Engineer: The target is the winged helix-turn-helix domain-containing protein from Halegenticoccus, and the binder is a nanobody. Both are numbered sequentially along the chains shown.
Target sequence: MTRKWDPNGVFDVLADPHVRRILVETRAKRRSVKDLSRICDGSESSIYRRVGVMATHGLLREETKVDREGHHYSVYEPNFETIEVRLNANQLLVTLRQADGSSSTFAEGPESIGGEL
Starting nanobody: QVQLQESGGGLVQAGGSLRLSCAASGTTVSDHPMGWYRQAPGKQREWVAGILSSGSTFYADFVKGRFTISRDNAKNTVFLQMNSLKPEDTAVYYCNRLGIGVNSANDPWGKGTQVTVSS

In silico complex, binder last:
Amino acid sequence: MTRKWDPNGVFDVLADPHVRRILVETRAKRRSVKDLSRICDGSESSIYRRVGVMATHGLLREETKVDREGHHYSVYEPNFETIEVRLNANQLLVTLRQADGSSSTFAEGPESIGGEL
Amino acid sequence: QVQLQESGGGLVQAGGSLRLSCAASGTTVSDHPMGWYRQAPGKQREWVAGILSSGSTFYADFVKGRFTISRDNAKNTVFLQMNSLKPEDTAVYYCNRLGIGVNSANDPWGKGTQVTVSS
Repeated sequence: MTRKWDPNGVFDVLADPHVRRILVETRAKRRSVKDLSRICDGSESSIYRRVGVMATHGLLREETKVDREGHHYSVYEPNFETIEVRLNANQLLVTLRQADGSSSTFAEGPESIGGEL
Repeated sequence: QVQLQESGGGLVQAGGSLRLSCAASGTTVSDHPMGWYRQAPGKQREWVAGILSSGSTFYADFVKGRFTISRDNAKNTVFLQMNSLKPEDTAVYYCNRLGIGVNSANDPWGKGTQVTVSS
């Protein structure tokens, strides 16, 4: 019986070098997709995709802004100070910690891949 | 388990319109970035449009304003409004949760819905 794993888990997301570049650039300053496209020399569509997936995993925080013409756009910043990986019984626990001490924890590993079998 | 079911395809004349639907179960369409992809015969599947959890939308360059992605959270459904259709839009259309790469996706592919545009 084949076990399934989450191909879009936090480890797979962080393995992407563009994701890591986005984290570094957004830590220096909150940035929009346009800013990141220019800075990272990437298409806006590739940046949208990455920041959207990153936000779903709690890696980025999004703030909505309004331009002079009334159009809504988002800026992004990291949503964590540290990432802690711990090995528990038979799973990995990943904790995202912010500077204020707040945190979010999720499990990665066989049990997190859909309650196998 | 995530299941995505595409519908709304059909035969249409060039210049016409179609609205595709993607009904989701096992996931909430507003909790993850969603997208539409297409695959023409003999070609690789390519990403068409995306919608983020925030509601922000973005499109492949070839769309050029002709398509609009949207979602209805109450129906847990994603849509693709396709206007000004061209014969080169002929393909099977699929929806999925977006992956990190441009043509990558997070879930097994469904059957898709055939769109055929006659000249």

Analyst: Nothing here is measured in a lab: the structures are modelled, and each effect is judged by how a structure prediction model scores the interface.

Engineer: Step one pairs two mutations, Tyr59→Trp in CDR2 and Asn106→Phe in CDR3. What do the old residues do?

Analyst: Binder Tyr59 only grazes target Ser45, while Asn106 rests against target Asn8. With both changed, predicted affinity decreases, so the starting design remains the parent sequence. Trp59 still just grazes Ser45. Phe106 keeps Asn8 and adds target Asp6, and binder Ile100 gains contacts too, so lost contact doesn't explain the drop. One possibility is that a greasy ring is a poor partner for polar Asn8 and charged Asp6, but the two mutations aren't separated.

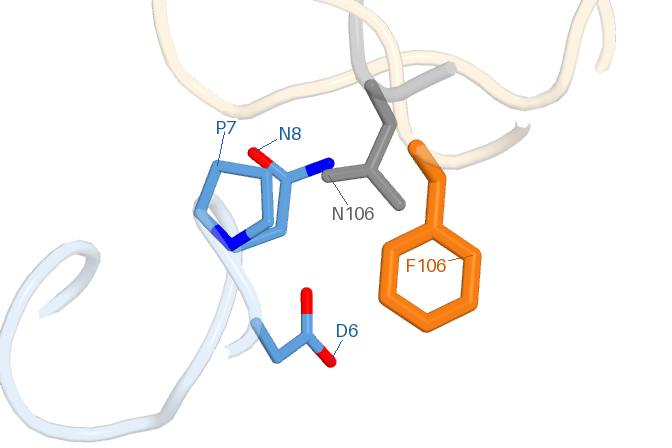
Close-up of Asn106→Phe, with the old side chain in gray, the new one in orange and target residues Asp6, Pro7 and Asn8 in blue. In every panel, a dashed line is a polar contact in that particular model; the description keeps to bonds found in a majority of the models.

Engineer: Next is Gly99→Ser, in CDR3. Glycine has no side chain, so what is there to lose?

Analyst: Gly99 sits close to target Arg49 and Val53, with only light contact. Predicted affinity decreases with serine, and the parent sequence stands. Ser99 does form a backbone hydrogen bond to Arg49, and binder Ser56 gains one to target Glu62, while binder Val102 gives up its packing on Arg49. That tally doesn't account for the loss. Perhaps even a small side chain is unwelcome here.

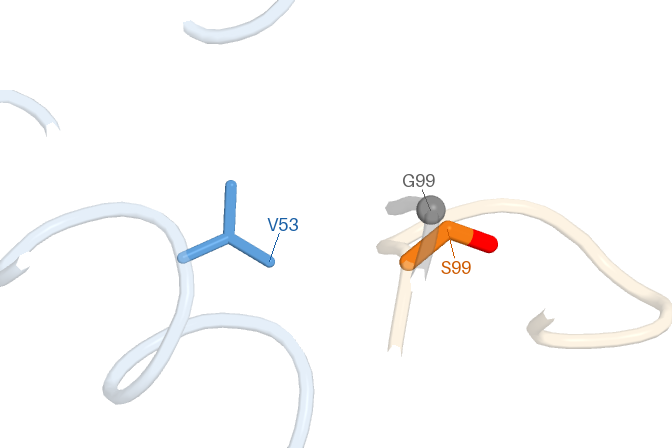
Close-up of Gly99→Ser beside target Val53.

Engineer: One residue along is Ile100→Glu. What does the isoleucine hold?

Analyst: A good deal: Ile100 reaches into CDR3's contact area and packs against target Val13, Asp16, Arg50 and Val53. With glutamate, predicted affinity decreases sharply, and the mutation is dropped. The model finds no reliable placement for Glu100. A likely reason is that a negative charge suits neither the two valines nor acidic Asp16, even with Arg50 nearby.

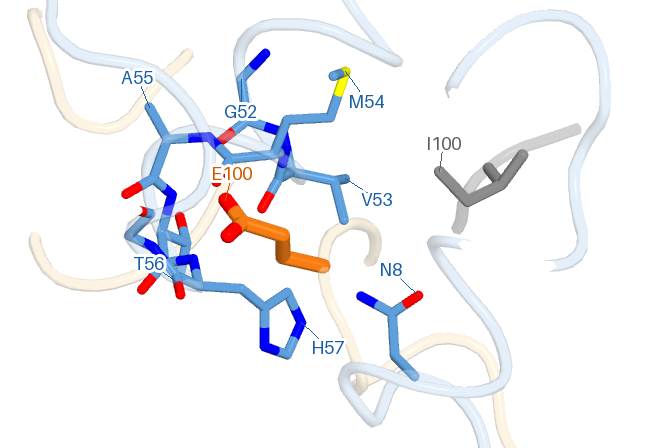
Close-up of Ile100→Glu, laid onto the earlier pose, near target Asn8, Val53 and His57.

Engineer: Moving to CDR2, what about Phe58→Gly?

Analyst: Phe58 lies across target Ser45, Tyr48 and Arg49. Removing its ring causes a plain decrease in predicted affinity, so phenylalanine stays in the parent sequence. Gly58 has no dependable pose. The simplest inference is that glycine offers no surface to replace the aromatic packing, notably against Tyr48.

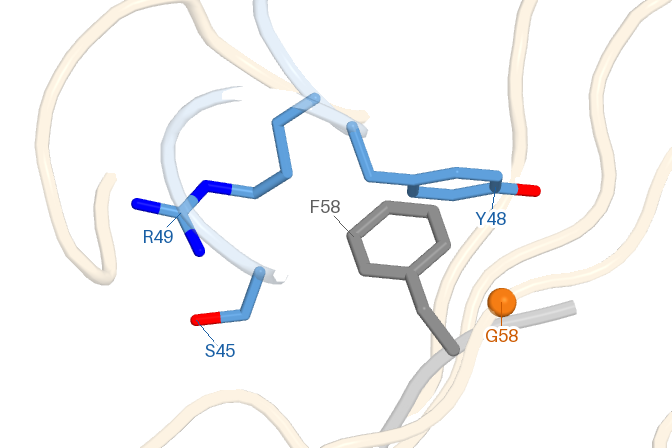
Close-up of Phe58→Gly at target Ser45, Tyr48 and Arg49.

Engineer: Two more CDR2 mutations arrive together: Ser54→Glu and Tyr59→Gly.

Analyst: Ser54 brushes target Glu62, and Tyr59 again has only its light touch on Ser45. The pair gives a decrease in predicted affinity and isn't kept. Neither new residue is placed with confidence. Glu54 would bring a second negative charge towards Glu62, which may contribute, but the step can't divide the blame between the two.

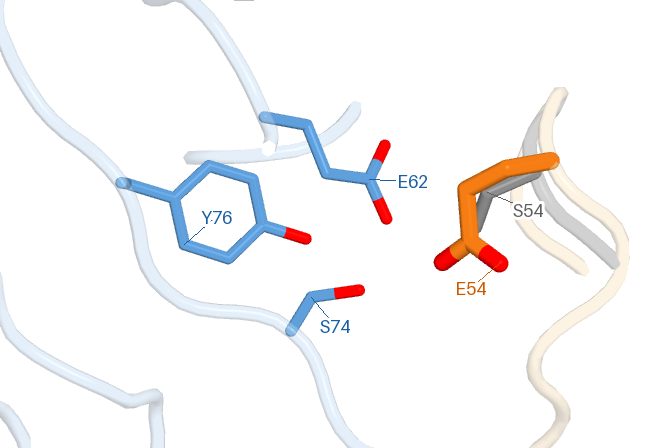
Close-up of Ser54→Glu, laid onto the earlier pose, with target Glu62, Ser74 and Tyr76.

Engineer: Now Leu52→Ile in CDR2 with Ile100→Tyr in CDR3. Both old residues look well used.

Analyst: They are. Leu52 packs on target Tyr48 and Gly52, and Ile100 has its four contacts at Val13, Asp16, Arg50 and Val53. Predicted affinity decreases sharply, leaving the parent sequence unchanged. The model can't settle either new residue. Leucine to isoleucine is a mild change, whereas tyrosine is much larger and carries a polar hydroxyl, so size at 100 is a reasonable suspect, though not an isolated one.

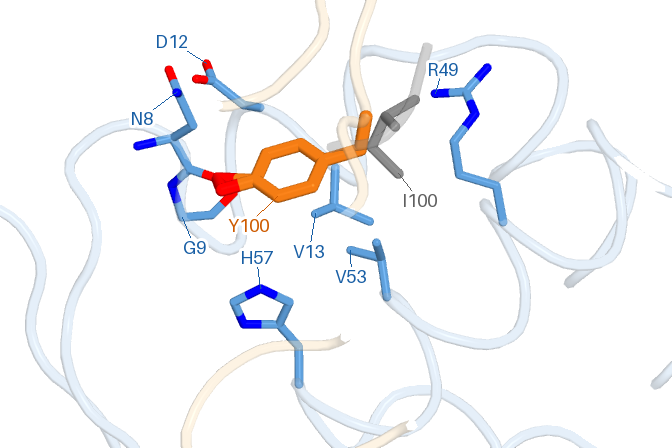
Close-up of Ile100→Tyr near target Val13, Arg49, Val53 and His57.

Engineer: Back to position 99, with Gly99→Asp. Couldn't an acid pair with Arg49?

Analyst: On charge alone, that is plausible, since Gly99 already lies beside target Arg49 and Val53. Yet there is a large decrease in predicted affinity, and glycine is retained. Asp99 has no trustworthy pose, so no salt bridge can be claimed. As with serine, the side chain itself may be the problem.

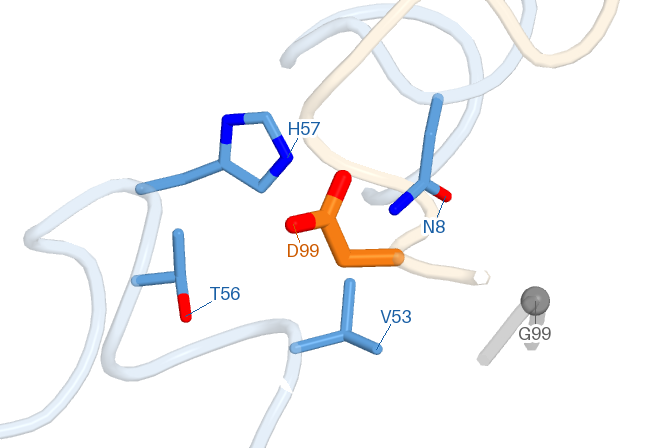
Close-up of Gly99→Asp, laid onto the earlier pose, near target Asn8, Val53 and His57.

Engineer: Then Phe58→Lys in CDR2 plus Leu98→Asn in CDR3.

Analyst: Phe58 covers target Ser45, Tyr48 and Arg49, and Leu98 also packs on Arg49. Together the mutations make predicted affinity fall a long way, so neither is carried forward. Both replacements lack a confident position. Lysine would put a positive charge near Arg49, and both mutations trade greasy surface for polar groups. Either could matter, and the step doesn't say which.

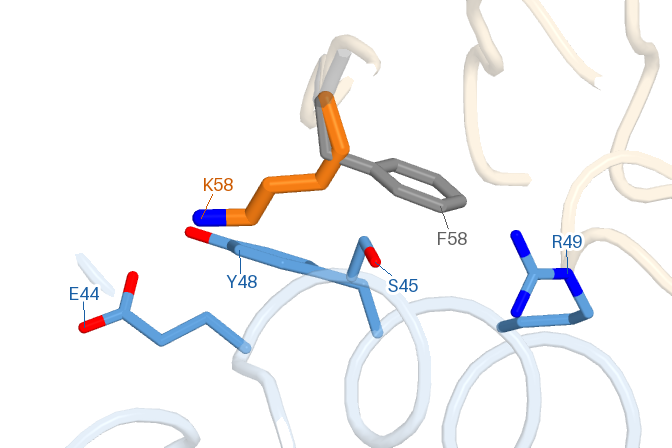
Close-up of Phe58→Lys, laid onto the earlier pose, with target Glu44, Ser45, Tyr48 and Arg49.

Engineer: Gly101→Ser is another CDR3 glycine gaining a side chain. Is it like position 99?

Analyst: Gly101 makes only slight contact with target Arg49. Here predicted affinity is essentially unchanged, and the parent sequence is kept. Ser101 touches Arg49 just as lightly, while neighboring Ile100 swaps target Val13 for Val19, one valine for another. That like-for-like exchange fits a neutral result.

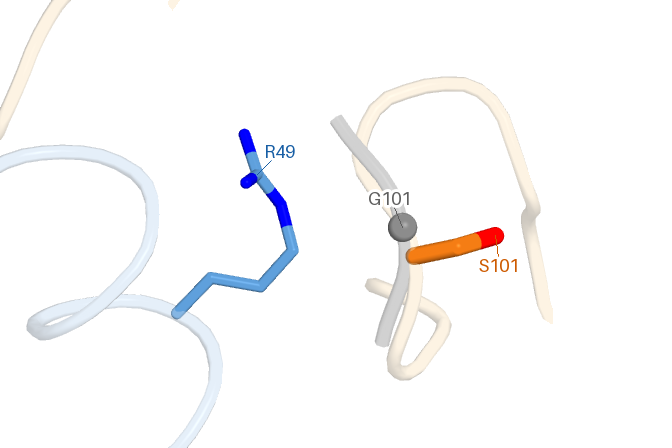
Close-up of Gly101→Ser at target Arg49.

Engineer: What if that same mutation is joined by Gly99→Ile?

Analyst: The old glycines are the ones already described: Gly99 near target Arg49 and Val53, Gly101 near Arg49. The double mutant shows a steep decrease in predicted affinity and is rejected. Neither side chain is reliably placed. Because Gly101→Ser is neutral alone, suspicion falls on Gly99→Ile, although the two could interact. A bulky, greasy residue at 99 fares no better than a polar one.

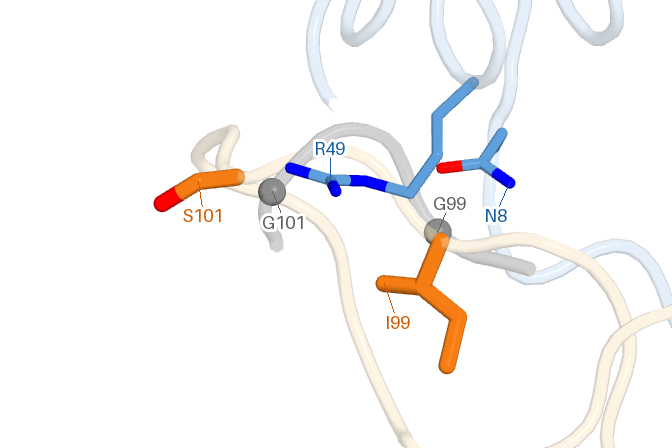
Close-up of Gly99→Ile and Gly101→Ser near target Asn8 and Arg49.

Engineer: Val102→Ser is next, still in CDR3.

Analyst: Val102 packs on target Arg49. Swapping it for serine leaves predicted affinity about where it was, so valine stays. Ser102 merely skims Arg49, but the backbone of Ile100 gains a hydrogen bond to that same arginine. The new bond may offset the lost packing.

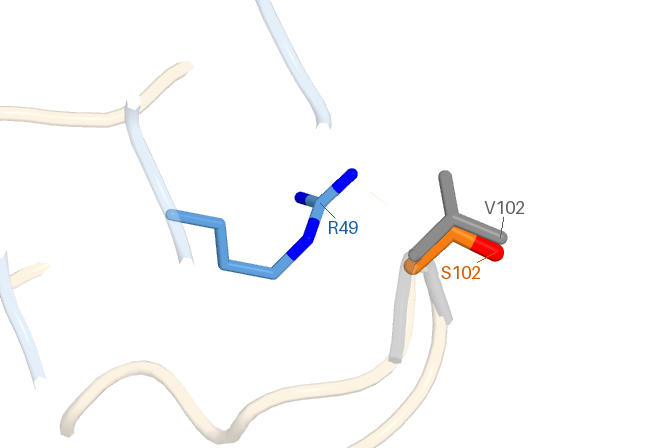
Close-up of Val102→Ser at target Arg49.

Engineer: Ile100→Tyr returns, this time alongside Phe58→Leu.

Analyst: So the step disturbs Phe58's packing on target Ser45, Tyr48 and Arg49, and Ile100's on Val13, Asp16, Arg50 and Val53. Predicted affinity drops heavily, and the parent sequence is untouched. No confident pose emerges for either residue. Leucine is greasy but not aromatic, and tyrosine is bulkier than isoleucine; both may count. Tyr100 has now been tried with two different partners, never alone.

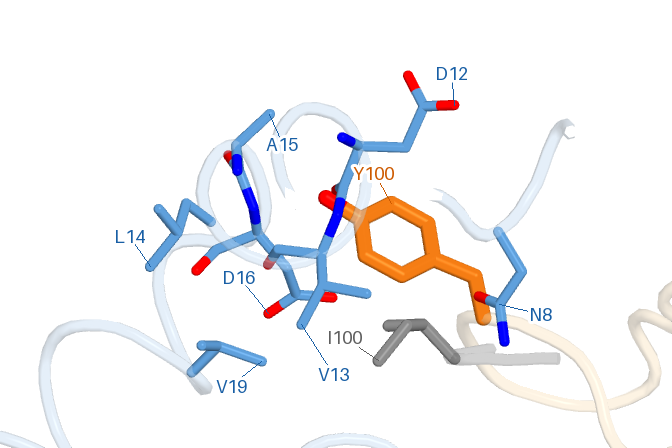
Close-up of Ile100→Tyr, laid onto the earlier pose, near target Val13, Asp16 and Val19.

Engineer: How about Ser56→Trp in CDR2 with Gly99→Glu in CDR3?

Analyst: Ser56 lightly touches target Tyr48, and Gly99 sits by Arg49 and Val53. This pair also brings a large decrease in predicted affinity and goes no further. Neither Trp56 nor Glu99 is confidently modelled. Tryptophan is far bulkier than serine, and Glu99 is one more side chain where glycine was, but their shares can't be told apart.

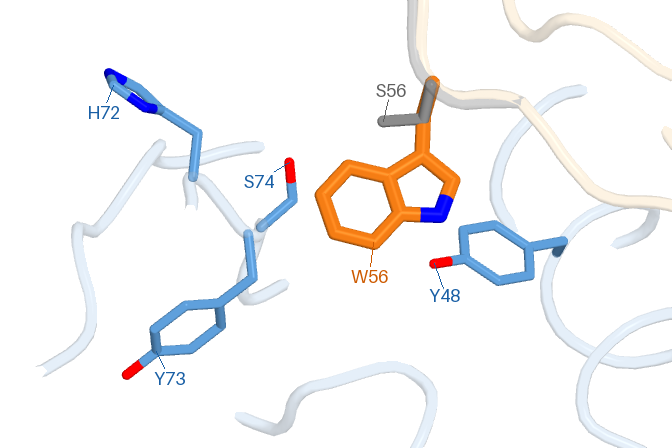
Close-up of Ser56→Trp, laid onto the earlier pose, near target Tyr48, His72 and Ser74.

Engineer: Leu52→Ile comes back, now with Pro108→Leu at the end of CDR3.

Analyst: Leu52 packs on target Tyr48 and Gly52, whereas Pro108 has no steady contact with the target. Predicted affinity increases, and this double mutant becomes the parent sequence. Ile52 keeps both of Leu52's contacts, and Leu108 still touches nothing steadily, but the whole pose shifts. Binder Trp47 now also packs on target Glu44 and Tyr48, and the backbone of Met34 hydrogen-bonds to Tyr48. Phe58 loses Ser45 and Arg49. The fuller contact with Tyr48 may help; which mutation drives the shift is unresolved.

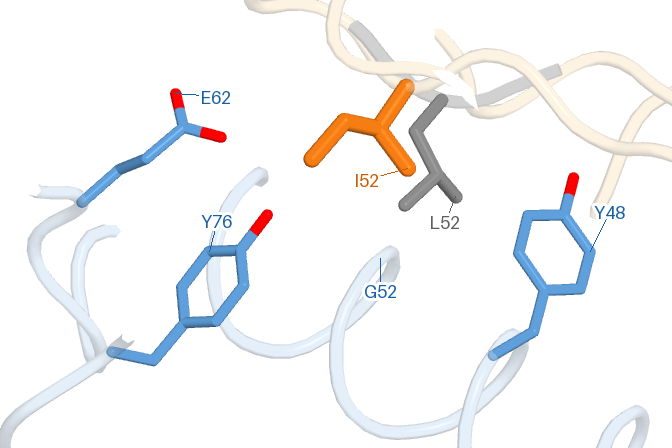
Close-up of Leu52→Ile with target Tyr48, Gly52, Glu62 and Tyr76.

Engineer: From that new parent sequence, what does Ile51→Tyr do in CDR2?

Analyst: Ile51 barely meets target Tyr48. With tyrosine there, predicted affinity holds steady, and the mutation isn't adopted. The backbone of Tyr51 hydrogen-bonds to Tyr48, and binder Ile52 adds packing on target Tyr76. The contacts don't explain why these gains bring no benefit.

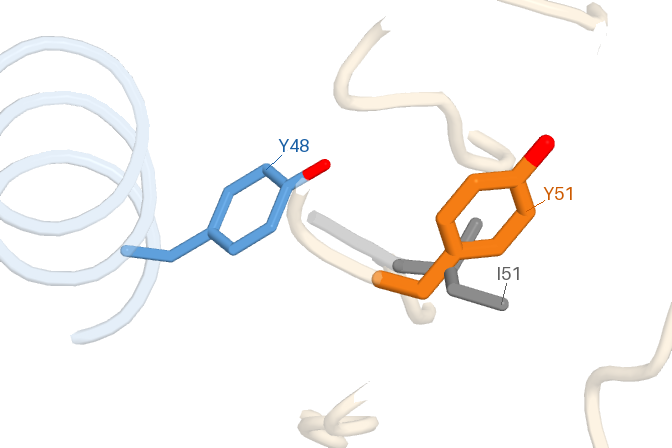
Close-up of Ile51→Tyr at target Tyr48.

Engineer: Position 100 again, with Ile100→Arg. Has its neighborhood changed?

Analyst: Yes. In the shifted pose Ile100 packs on target Asn8, and its backbone hydrogen-bonds to His57. Predicted affinity increases with arginine, which joins the parent sequence. Arg100 keeps those contacts, packs on His57 and adds a side-chain hydrogen bond to it. Binder Asn106 also gains a hydrogen bond to Asn8, while Phe58 lets go of Tyr76. A long, polar side chain plausibly suits these polar neighbors better than isoleucine. Glutamate was tried only in the earlier pose, so the two charges aren't directly compared.

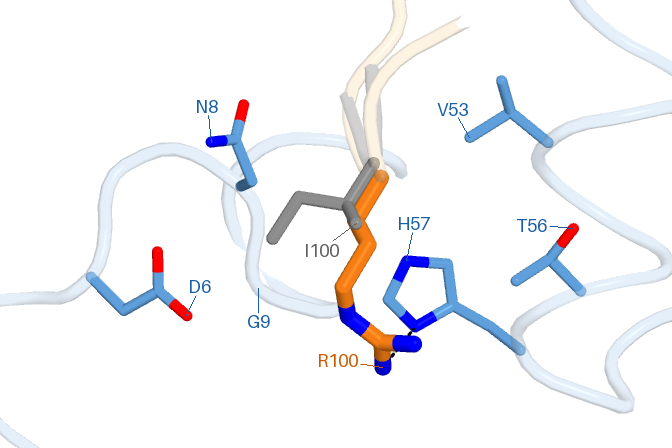
Close-up of Ile100→Arg with target Asp6, Asn8 and His57.

Engineer: And Val102→Tyr, on top of that?

Analyst: Since the shift, Val102 packs on target Asp16, Arg50 and Val53. Tyrosine makes predicted affinity decrease sharply, so valine remains. Tyr102 actually touches more, adding Val13 and Val19, but Arg100 loses its packing on Asn8 and its side-chain hydrogen bond to His57. Tyrosine's bulk may be what disturbs Arg100.

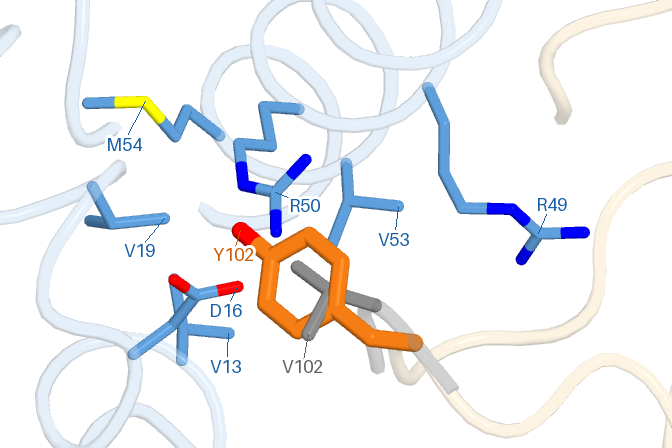
Close-up of Val102→Tyr near target Val13, Asp16, Arg50 and Val53.

Engineer: Which sequence stands at the end?

Analyst: The parent sequence carrying Leu52→Ile, Pro108→Leu and Ile100→Arg. Its predicted affinity is far above the starting design's, though whether it really binds is unknown.
Final nanobody: QVQLQESGGGLVQAGGSLRLSCAASGTTVSDHPMGWYRQAPGKQREWVAGIISSGSTFYADFVKGRFTISRDNAKNTVFLQMNSLKPEDTAVYYCNRLGRGVNSANDLWGKGTQVTVSS

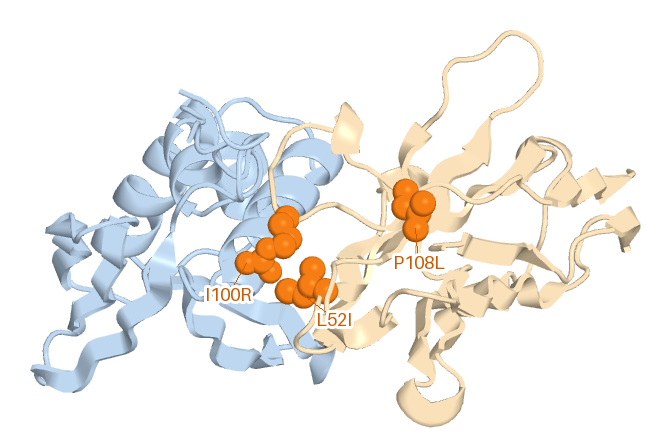
The whole final complex, with the target in pale blue, the binder in pale orange and the side chains that differ from the start as orange spheres.

Engineer: So what does this target want from a binder?

Analyst: The predictions favor greasy and aromatic residues around target Tyr48: Trp47, Ile52, Phe58 and Leu98 all pack there. Phe58 has the clearest support, since glycine alone is worse, and lysine and leucine fail in pairs. At 100, they favor arginine facing Asn8 and His57 in the shifted pose; glutamate fails in the earlier one, and tyrosine fails there in two pairings. Position 102 suits a modest side chain: valine works, serine was neutral before the shift, and tyrosine is costly after it.

Keep glycine at 99, where serine and aspartate each hurt alone and isoleucine and glutamate fail in company. Small polar residues fit at 54 and 56, where both serines hydrogen-bond to Glu62; the bulkier or charged replacements failed, but only in pairs. Asn106 hydrogen-bonds to Asn8 and Asp107 forms a salt bridge with Arg49, so both look worth keeping, though Asp107 was never varied. Above all, don't count contacts alone: Tyr102 gains some and still loses.